# A nanobody against a DUF4325 domain-containing protein

The surface covered by this nanobody, on a DUF4325 domain-containing protein from Hyphomicrobiales, had two parts. One was a helix presenting a lysine, an isoleucine and a glutamate. The other was a short glycine-containing loop, flanked by helical segments rich in charged residues.

Target sequence: MTALSAHTGSLPKRNSAIDQVDVGRDFSKTTGGRYRKLGPFSGEQFRQEWLVPKMKSAIETGERFRVRIDTVSRSYQPSFLDEAFAGLVRDEGFSKPDVQRLLVIVSDEPRFQKYKALAESYINSVN

Starting nanobody: QVQLQESGGGLVQAGGSLRLSCTVSGRTFSLKTLGWFRQAAGKGREFVAAMRWSDGKTYHTDSVKGRFTISKDSAKNTMYLQMNSLKPEDTAVYYCAHSYAYNKPGEEKRYDNWGQGTQVTVSS

A model of the two together, with the target as the first chain:
């Protein structure tokens, strides 16, 4: 773990956007489908175990949190993204403005940008 | 995290009135939904009323409509439950509760923080 040396600067403004959730590293390299009942590592499971606690903390502090999605080894199923992210509004009852303001979906890898856009579209489409 | 404290419970004769208070402290900028629940001896906890803190929209269970009124004093971070025309079946421990969410205000599992409860006893 030699990456630790990269954080030695005394400057208070290092824009270290710490990823509070990293899908591939924290949850699964091979995410599943929509619901727990359909198989492991579902969007429902990810939402309940990882996103909900972070949303509650973010609401309490007013501080945004970052969810990195470009660390998985395969494609995301659209149903995974819909259940995980739009389910925050649809099923967990967080307000859409809070989710849009506090949750930041992150992808530096170009091939995952479409999944970031899709997840954001699903959030925006919830009534 | 928010903390909740109920007050105003007591013994009252049927037909009487009581006003319950729920004072909220801690991280009050995170308030979203506050609710009242009650639990009669030997029964589960049931929804009574709730309020969306931002705009004051209210929700009531059918059995208390017209008799109970929920309100707030934003300056004091206090929610009230005005209970009129009390009946013996209103006898219960009354709890206030807080949710970080806006939907399904009647569902107990939606609420994240709970007060200790205040006893209301309505005698005939």
């Amino acid at each position: 773990m030699t990456a630790l040396s990269a954080h030695t600067g005394s400057l208070p403004k290092r824009n270290s956007a710490i990823d509070q959730v990293d899908v591939g590293r924290d949850f699964s390299k091979t995410t599943g489908g929509r619901y727990r009942k359909l198989g492991p590592f579902s969007g429902e499971q990810f939402r309940q175990e990882w996103l909900v606690p972070k949303m509650k903390s973010a609401i309490e502090t007013g501080e945004r949190f970052r969810v990195r999605i470009d660390t998985v080894s395969r494609s995301y199923q659209p149903s995974f993204l819909d259940e995980a992210f739009a389910g925050l509004v649809r099923d967990e009852g967080f307000s859409k403005p809070d989710v849009q303001r506090l949750l930041v979906i992150v992808s530096d890898e170009p091939r995952f940008q479409k999944y970031k856009a899709l997840a954001e579209s699903y959030i925006n489409s919830v009534n | 995290q928010v903390q909740l404290q109920e007050s105003g419970g007591g013994l009252v004769q049927a037909g009487g009135s009581l006003r319950l208070s729920c004072t909220v402290s801690g991280r009050t900028f995170s308030l979203k939904t506050l609710g009242w629940f009650r639990q009669a001896a030997g029964k589960g906890r049931e929804f009574v009323a709730a309020m969306r803190w931002s705009d004051g929209k209210t929700y009531h269970t059918d059995s208390v409509k017209g008799r109970f009124t929920i309100s707030k004093d934003s300056a004091k971070n206090t929610m009230y439950l005005q209970m009129n025309s009390l009946k013996p079946e209103d006898t219960a421990v009354y709890y206030c509760a807080h949710s970080y969410a806006y939907n399904k205000p009647g569902e107990e599992k939606r609420y994240d923080n709970w007060g200790q409860g205040t006893q209301v006893t309505v005698s005939s």

All structures and effects on binding described here were computed by a predictive model, not measured. Residues are numbered sequentially along each chain, without an antibody numbering scheme.

In the starting model, the binder's CDR1 lay mostly against target residues Ile59 to Thr61, while CDR3 reached both that helix and the loop around Gly93. Each mutant was made from the working design, the best one so far, and compared with it.

## CDR3 against the helix and loop

Y100D scored far below the starting design. The binder's Tyr100 had rested against target Lys56, Ile59 and Glu60, with a hydrogen bond to Glu60, and the mutant could not be placed reliably on the target. Aspartate probably gave up the broad packing surface of the ring while bringing a negative charge close to that glutamate.

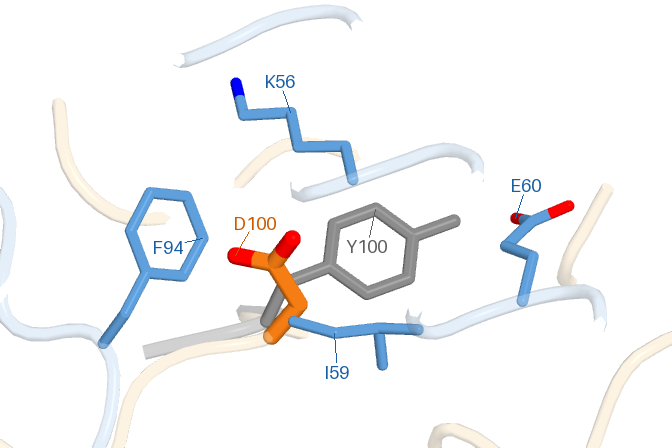
Y100D laid onto the earlier pose, with the old side chain in gray, the new one in orange and target Lys56, Ile59, Glu60 and Phe94 in blue. These views use one predicted model apiece and draw its polar contacts as dashes; the text goes by what most predictions agree on, which may be fewer bonds.

With Y102K and D112R together, predicted affinity fell sharply. Binder Tyr102 had formed a backbone-to-backbone hydrogen bond with target Gly93 and touched Ser95, while binder Asp112 had a salt bridge to target Lys56. No dependable complex emerged. Turning a positive arginine toward a lysine was a plausible cause, although the two mutations were not separated.

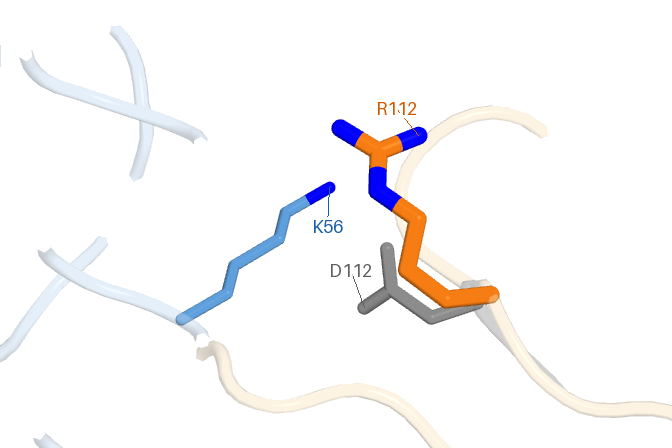
D112R laid onto the earlier pose, beside target Lys56.

K32F with A101L also scored far below the working design. The binder's Lys32, in CDR1, had paired with target Asp98, and its Ala101 had sat against target Gly93. The mutant's position was uncertain, but phenylalanine cannot form a salt bridge, and leucine may have been too bulky so near the target backbone.

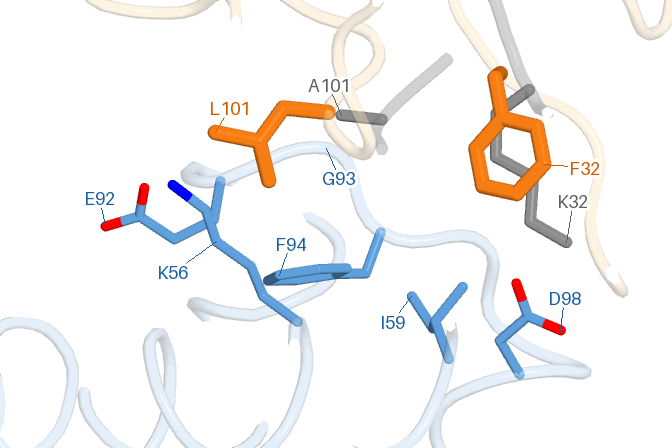
A101L and K32F, with target Lys56, Ile59, Glu92, Gly93, Phe94 and Asp98.

## CDR1 at the end of the helix

Predicted affinity fell with F29P. The binder's Phe29 had leaned on target Thr61, and the model gave no trustworthy arrangement for the mutant. Proline removes the aromatic ring and restricts the backbone, so either lost packing or a reshaped CDR1 could have been responsible.

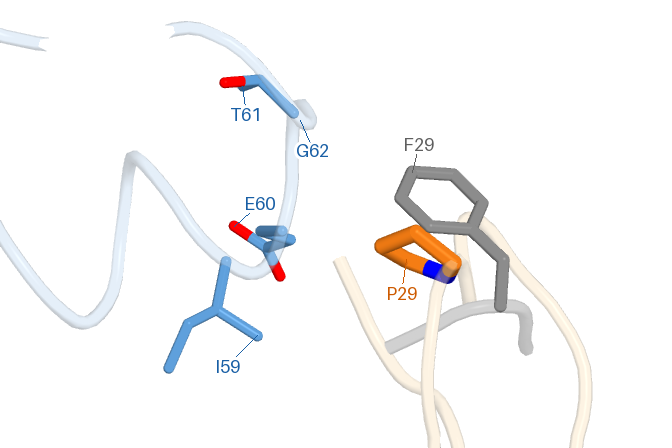
F29P near target Ile59, Glu60, Thr61 and Gly62.

The pair R27M and R110P scored far below the working design. Binder Arg27 had touched target Glu60. Binder Arg110 had hydrogen-bonded to the backbone of target Asp91 and Glu92 and made a salt bridge with Glu92. Neither replacement offers such polar contacts, and proline may have distorted CDR3, but without a reliable structure the cause stayed open.

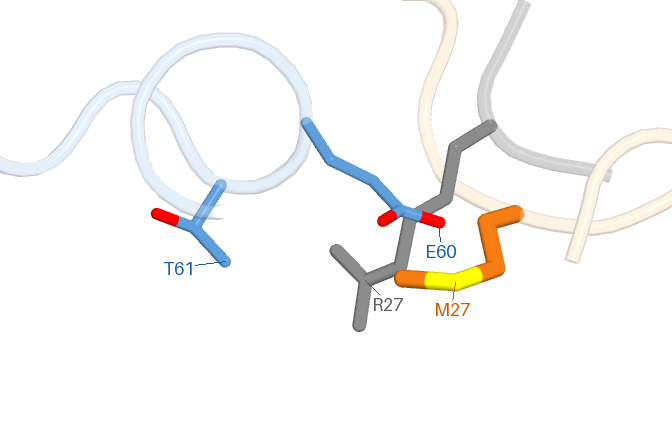
R27M beside target Glu60 and Thr61.

Combining S30R with A101L lowered predicted affinity greatly. Two small binder residues, Ser30 against target Ile59 and Ala101 against target Gly93, both became larger, and the nanobody no longer docked convincingly. Crowding at either site was a reasonable inference. Both mutants carrying A101L had fared badly, though each included a second mutation.

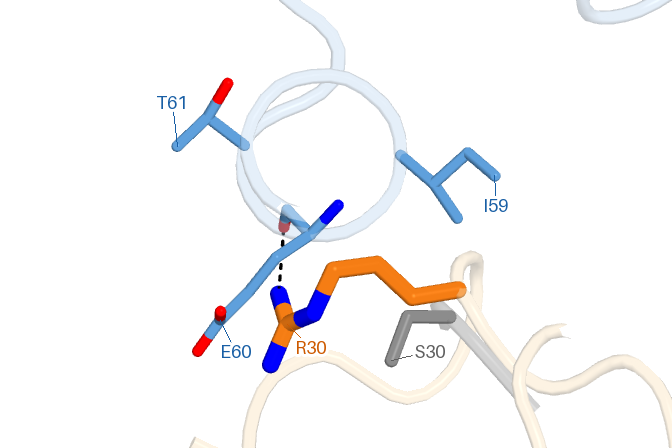
S30R with target Ile59, Glu60 and Thr61.

S30E with D112E scored far below the working design. The model could not settle on a placement, so it was unclear what became of the contacts from binder Ser30 to target Ile59 and from binder Asp112 to target Lys56. D112E preserved its charge, whereas S30E added an acid near target Glu60, making the latter the likelier problem on chemical grounds.

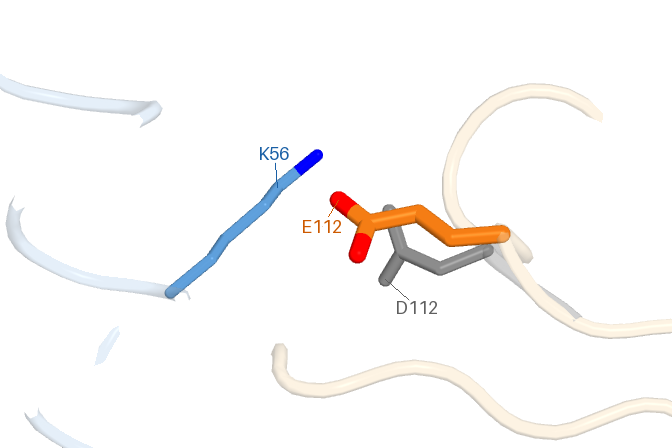
D112E superimposed on the earlier pose, next to target Lys56.

## Contacts around target Lys56, Glu92 and Asp98

Predicted affinity fell steeply for Y100I with N103F. Binder Tyr100 had spanned the target helix and binder Asn103 had touched target Gly93, but the mutant had no well-defined binding mode. Isoleucine is hydrophobic yet lacks the reach of tyrosine and its hydroxyl, which may have mattered at target Glu60. The added bulk at position 103 could also have contributed.

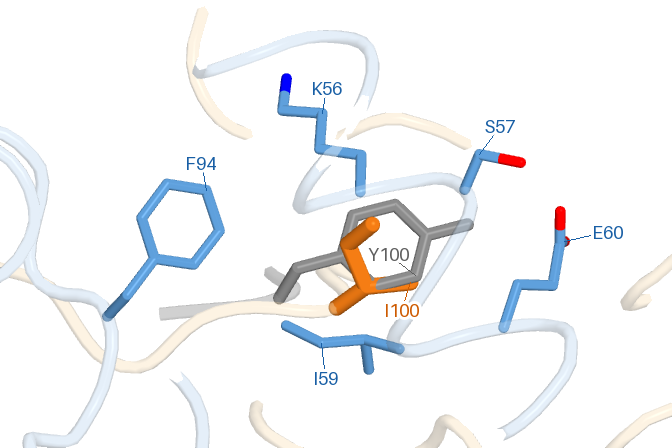
Y100I among target Lys56, Ser57, Ile59, Glu60 and Phe94.

D112L alone scored far below the working design. Leucine is roughly the shape of aspartate but is uncharged, so it could not keep the salt bridge with target Lys56. Although the new contacts could not be read with confidence, this single mutation suggested that the position needed a negative charge.

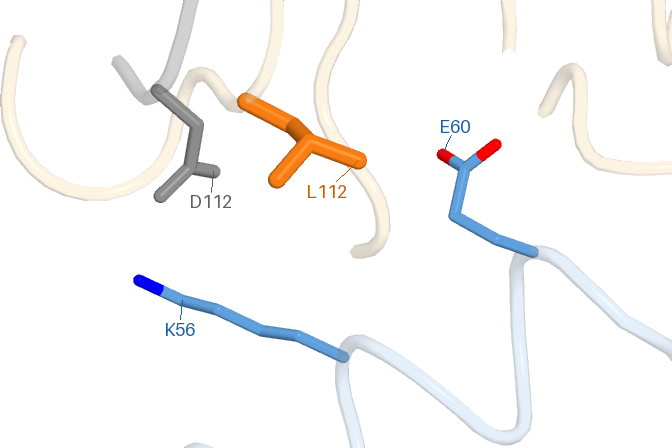
D112L with target Lys56 and Glu60.

S30R with R110F brought another large fall in predicted affinity. A long side chain replaced the serine next to target Ile59, and a nonpolar ring replaced the arginine that had bonded to target Asp91 and Glu92. The complex was too uncertain to assign blame, though every mutant that enlarged binder Ser30 had scored poorly.

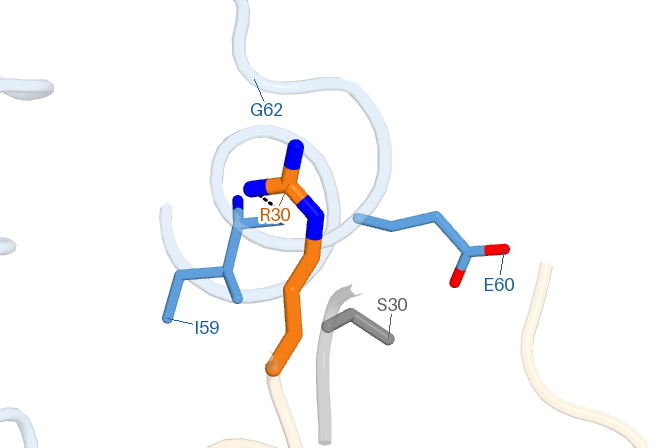
S30R near target Ile59, Glu60 and Gly62.

K32R with D112E scored far above the working design, which until then was still the starting sequence. Binder Arg32 kept the salt bridge to target Asp98 and added contact with Ile59, despite lying near the target's positive Arg101. Binder Glu112 retained both the packing and the salt bridge with target Lys56.

Each mutation kept its charge on a longer side chain, which may have let the pairs meet more comfortably, but neither was tested alone. The result also pointed to S30E as the main liability when it had accompanied D112E. Both K32R and D112E were carried forward.

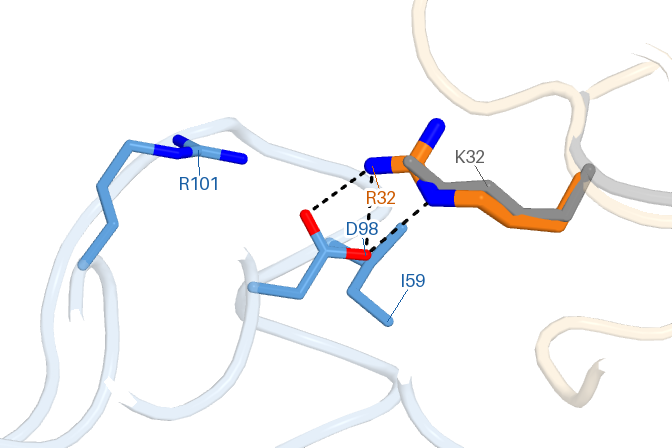
K32R with target Ile59, Asp98 and Arg101.

## The Gly93 loop and its flanks

With Y102T and R110H, predicted affinity rose. Binder Thr102 kept the main-chain hydrogen bond to target Gly93 and the contact with Ser95, so neither required an aromatic ring. Binder His110 still lay against target Glu92, but lost arginine's salt bridge and its hydrogen bond to the Asp91 backbone.

Nearby, the binder's unchanged Lys104 gained a hydrogen bond to the backbone of target Arg90 and a contact with Gly93. The two smaller side chains may have let CDR3 settle differently against the loop. Both mutations joined the working design.

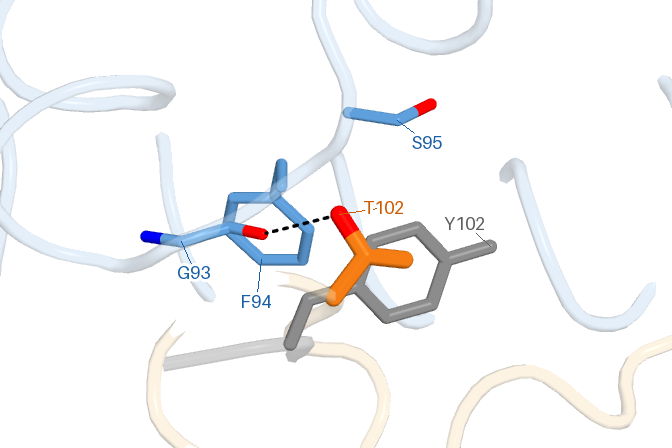
Y102T beside target Gly93, Phe94 and Ser95.

R32I scored far below this new working design. Binder Ile32 touched target Ile59, but the salt bridge to Asp98 was gone, as was the hydrogen bond from binder Lys104 to target Arg90. Pairing with Asp98 appeared to be worth more than a hydrophobic contact and relief from the like charge of target Arg101.

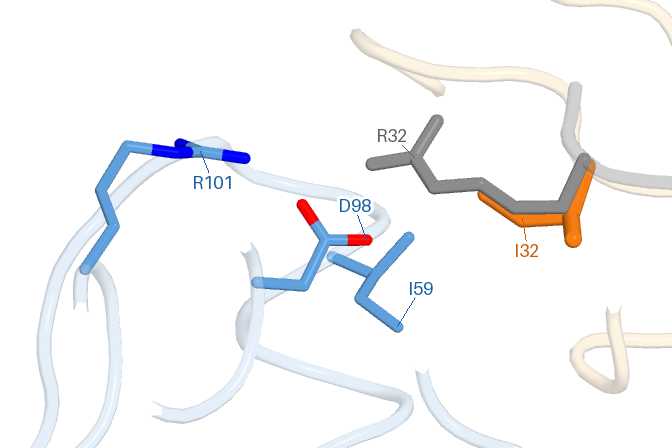
R32I with target Ile59, Asp98 and Arg101.

## The Glu60 edge and neighbouring contacts

Predicted affinity fell when F29W was combined with N103K. Binder Trp29 kept phenylalanine's contacts with target Glu60 and Thr61 and also reached Ile59. Binder Lys103 stayed against target Gly93, added Val89, and hydrogen-bonded to the backbones of Gly93 and Asn127, while binder Lys104 lost its contact with Gly93. These changes were mostly gains and did not explain the decline.

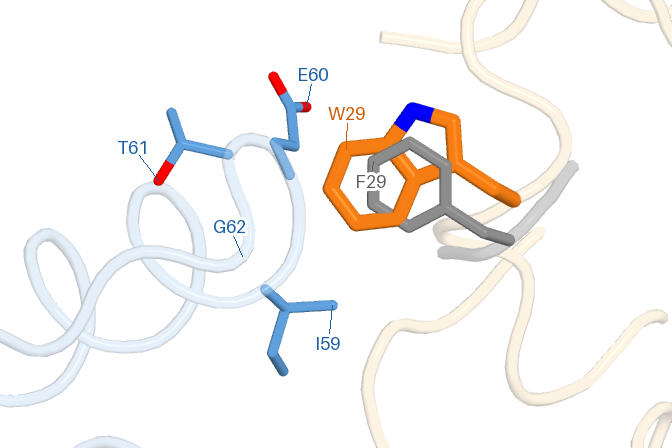
F29W against target Ile59, Glu60, Thr61 and Gly62.

F29L on its own scored far below the working design. The ring of binder Phe29 had lain against target Glu60 and Thr61, and with leucine there was no credible docked structure. Hydrophobic character alone seemed insufficient. The particular size and flat shape of phenylalanine may have suited this edge or supported the fold of CDR1.

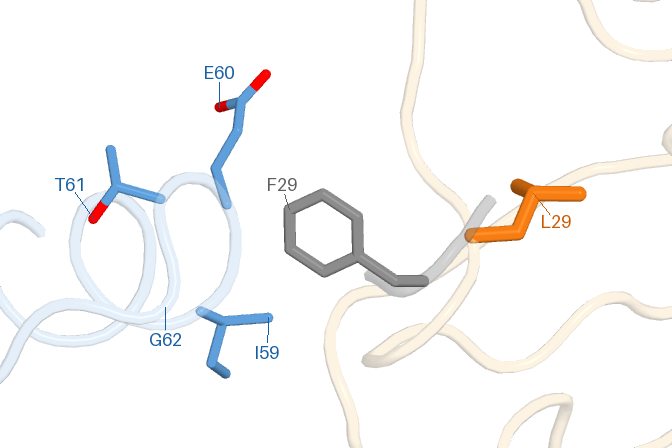
F29L near target Ile59, Glu60, Thr61 and Gly62.

For R32L with E112I, predicted affinity dropped a long way. The mutations removed the binder's charged partners for target Asp98 and Lys56, and the model could no longer position the nanobody reliably. This agreed with R32I and D112L, where a single hydrophobic replacement at either site had been enough for a large loss.

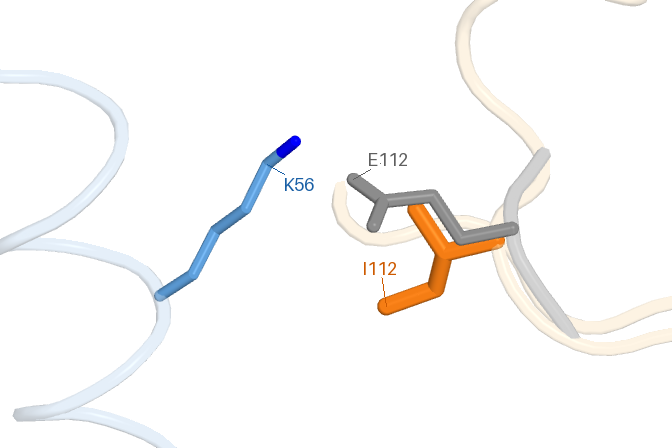
E112I laid onto the earlier pose, beside target Lys56.

R27N scored above the working design. Binder Arg27 had only grazed target Glu60, whereas Asn27 hydrogen-bonded to both its side chain and its backbone. A short, well-placed amide apparently served better than a long side chain whose complementary charge had formed no salt bridge. The mutation was kept.

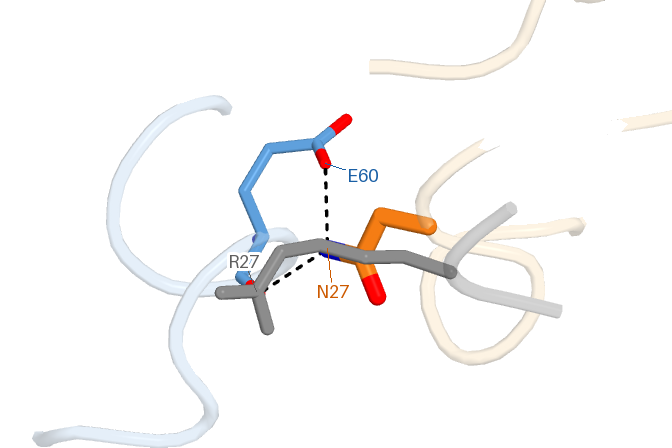
R27N beside target Glu60.

## The whole interface

The best design carried R27N, K32R, Y102T, R110H and D112E. It scored far above the starting nanobody, and its interface was predicted with confidence.

Final sequence: QVQLQESGGGLVQAGGSLRLSCTVSGNTFSLRTLGWFRQAAGKGREFVAAMRWSDGKTYHTDSVKGRFTISKDSAKNTMYLQMNSLKPEDTAVYYCAHSYATNKPGEEKHYENWGQGTQVTVSS

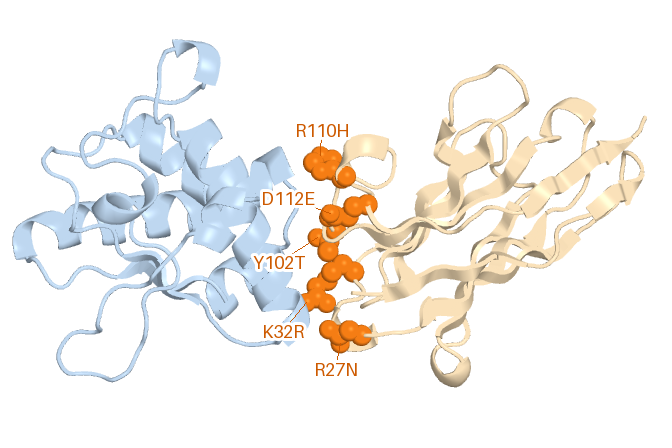
The final complex, with the target in pale blue, the binder in pale orange and the side chains that differ from the start as orange spheres.

The predictions favored a binder with two salt bridges: a positive residue at position 32 for target Asp98 and a negative one at 112 for target Lys56, with arginine and glutamate the best pair tried. Against the helix they favored Tyr100, which covered target Lys56, Ile59, Glu60 and nearby Phe94. Target Glu60 was a hub for hydrogen bonds, engaging binder Asn27, Ser30, Tyr100 and the backbone of Gln1. Phenylalanine remained the preferred residue at binder position 29, although it was not among the final direct contacts.

Along the target's Gly93 loop, the predictions favored compact side chains and backbone hydrogen bonds, with binder Ala101 and Thr102 lying close to the loop, Lys104 reaching target Arg90 and His110 resting on target Glu92.

The clearest things to avoid were hydrophobic replacements at binder positions 32 and 112, aspartate at 100, and leucine or proline at 29. Larger charged residues at 30, leucine at 101, and proline or phenylalanine at 110 were also disfavored, though that evidence came only from double mutants.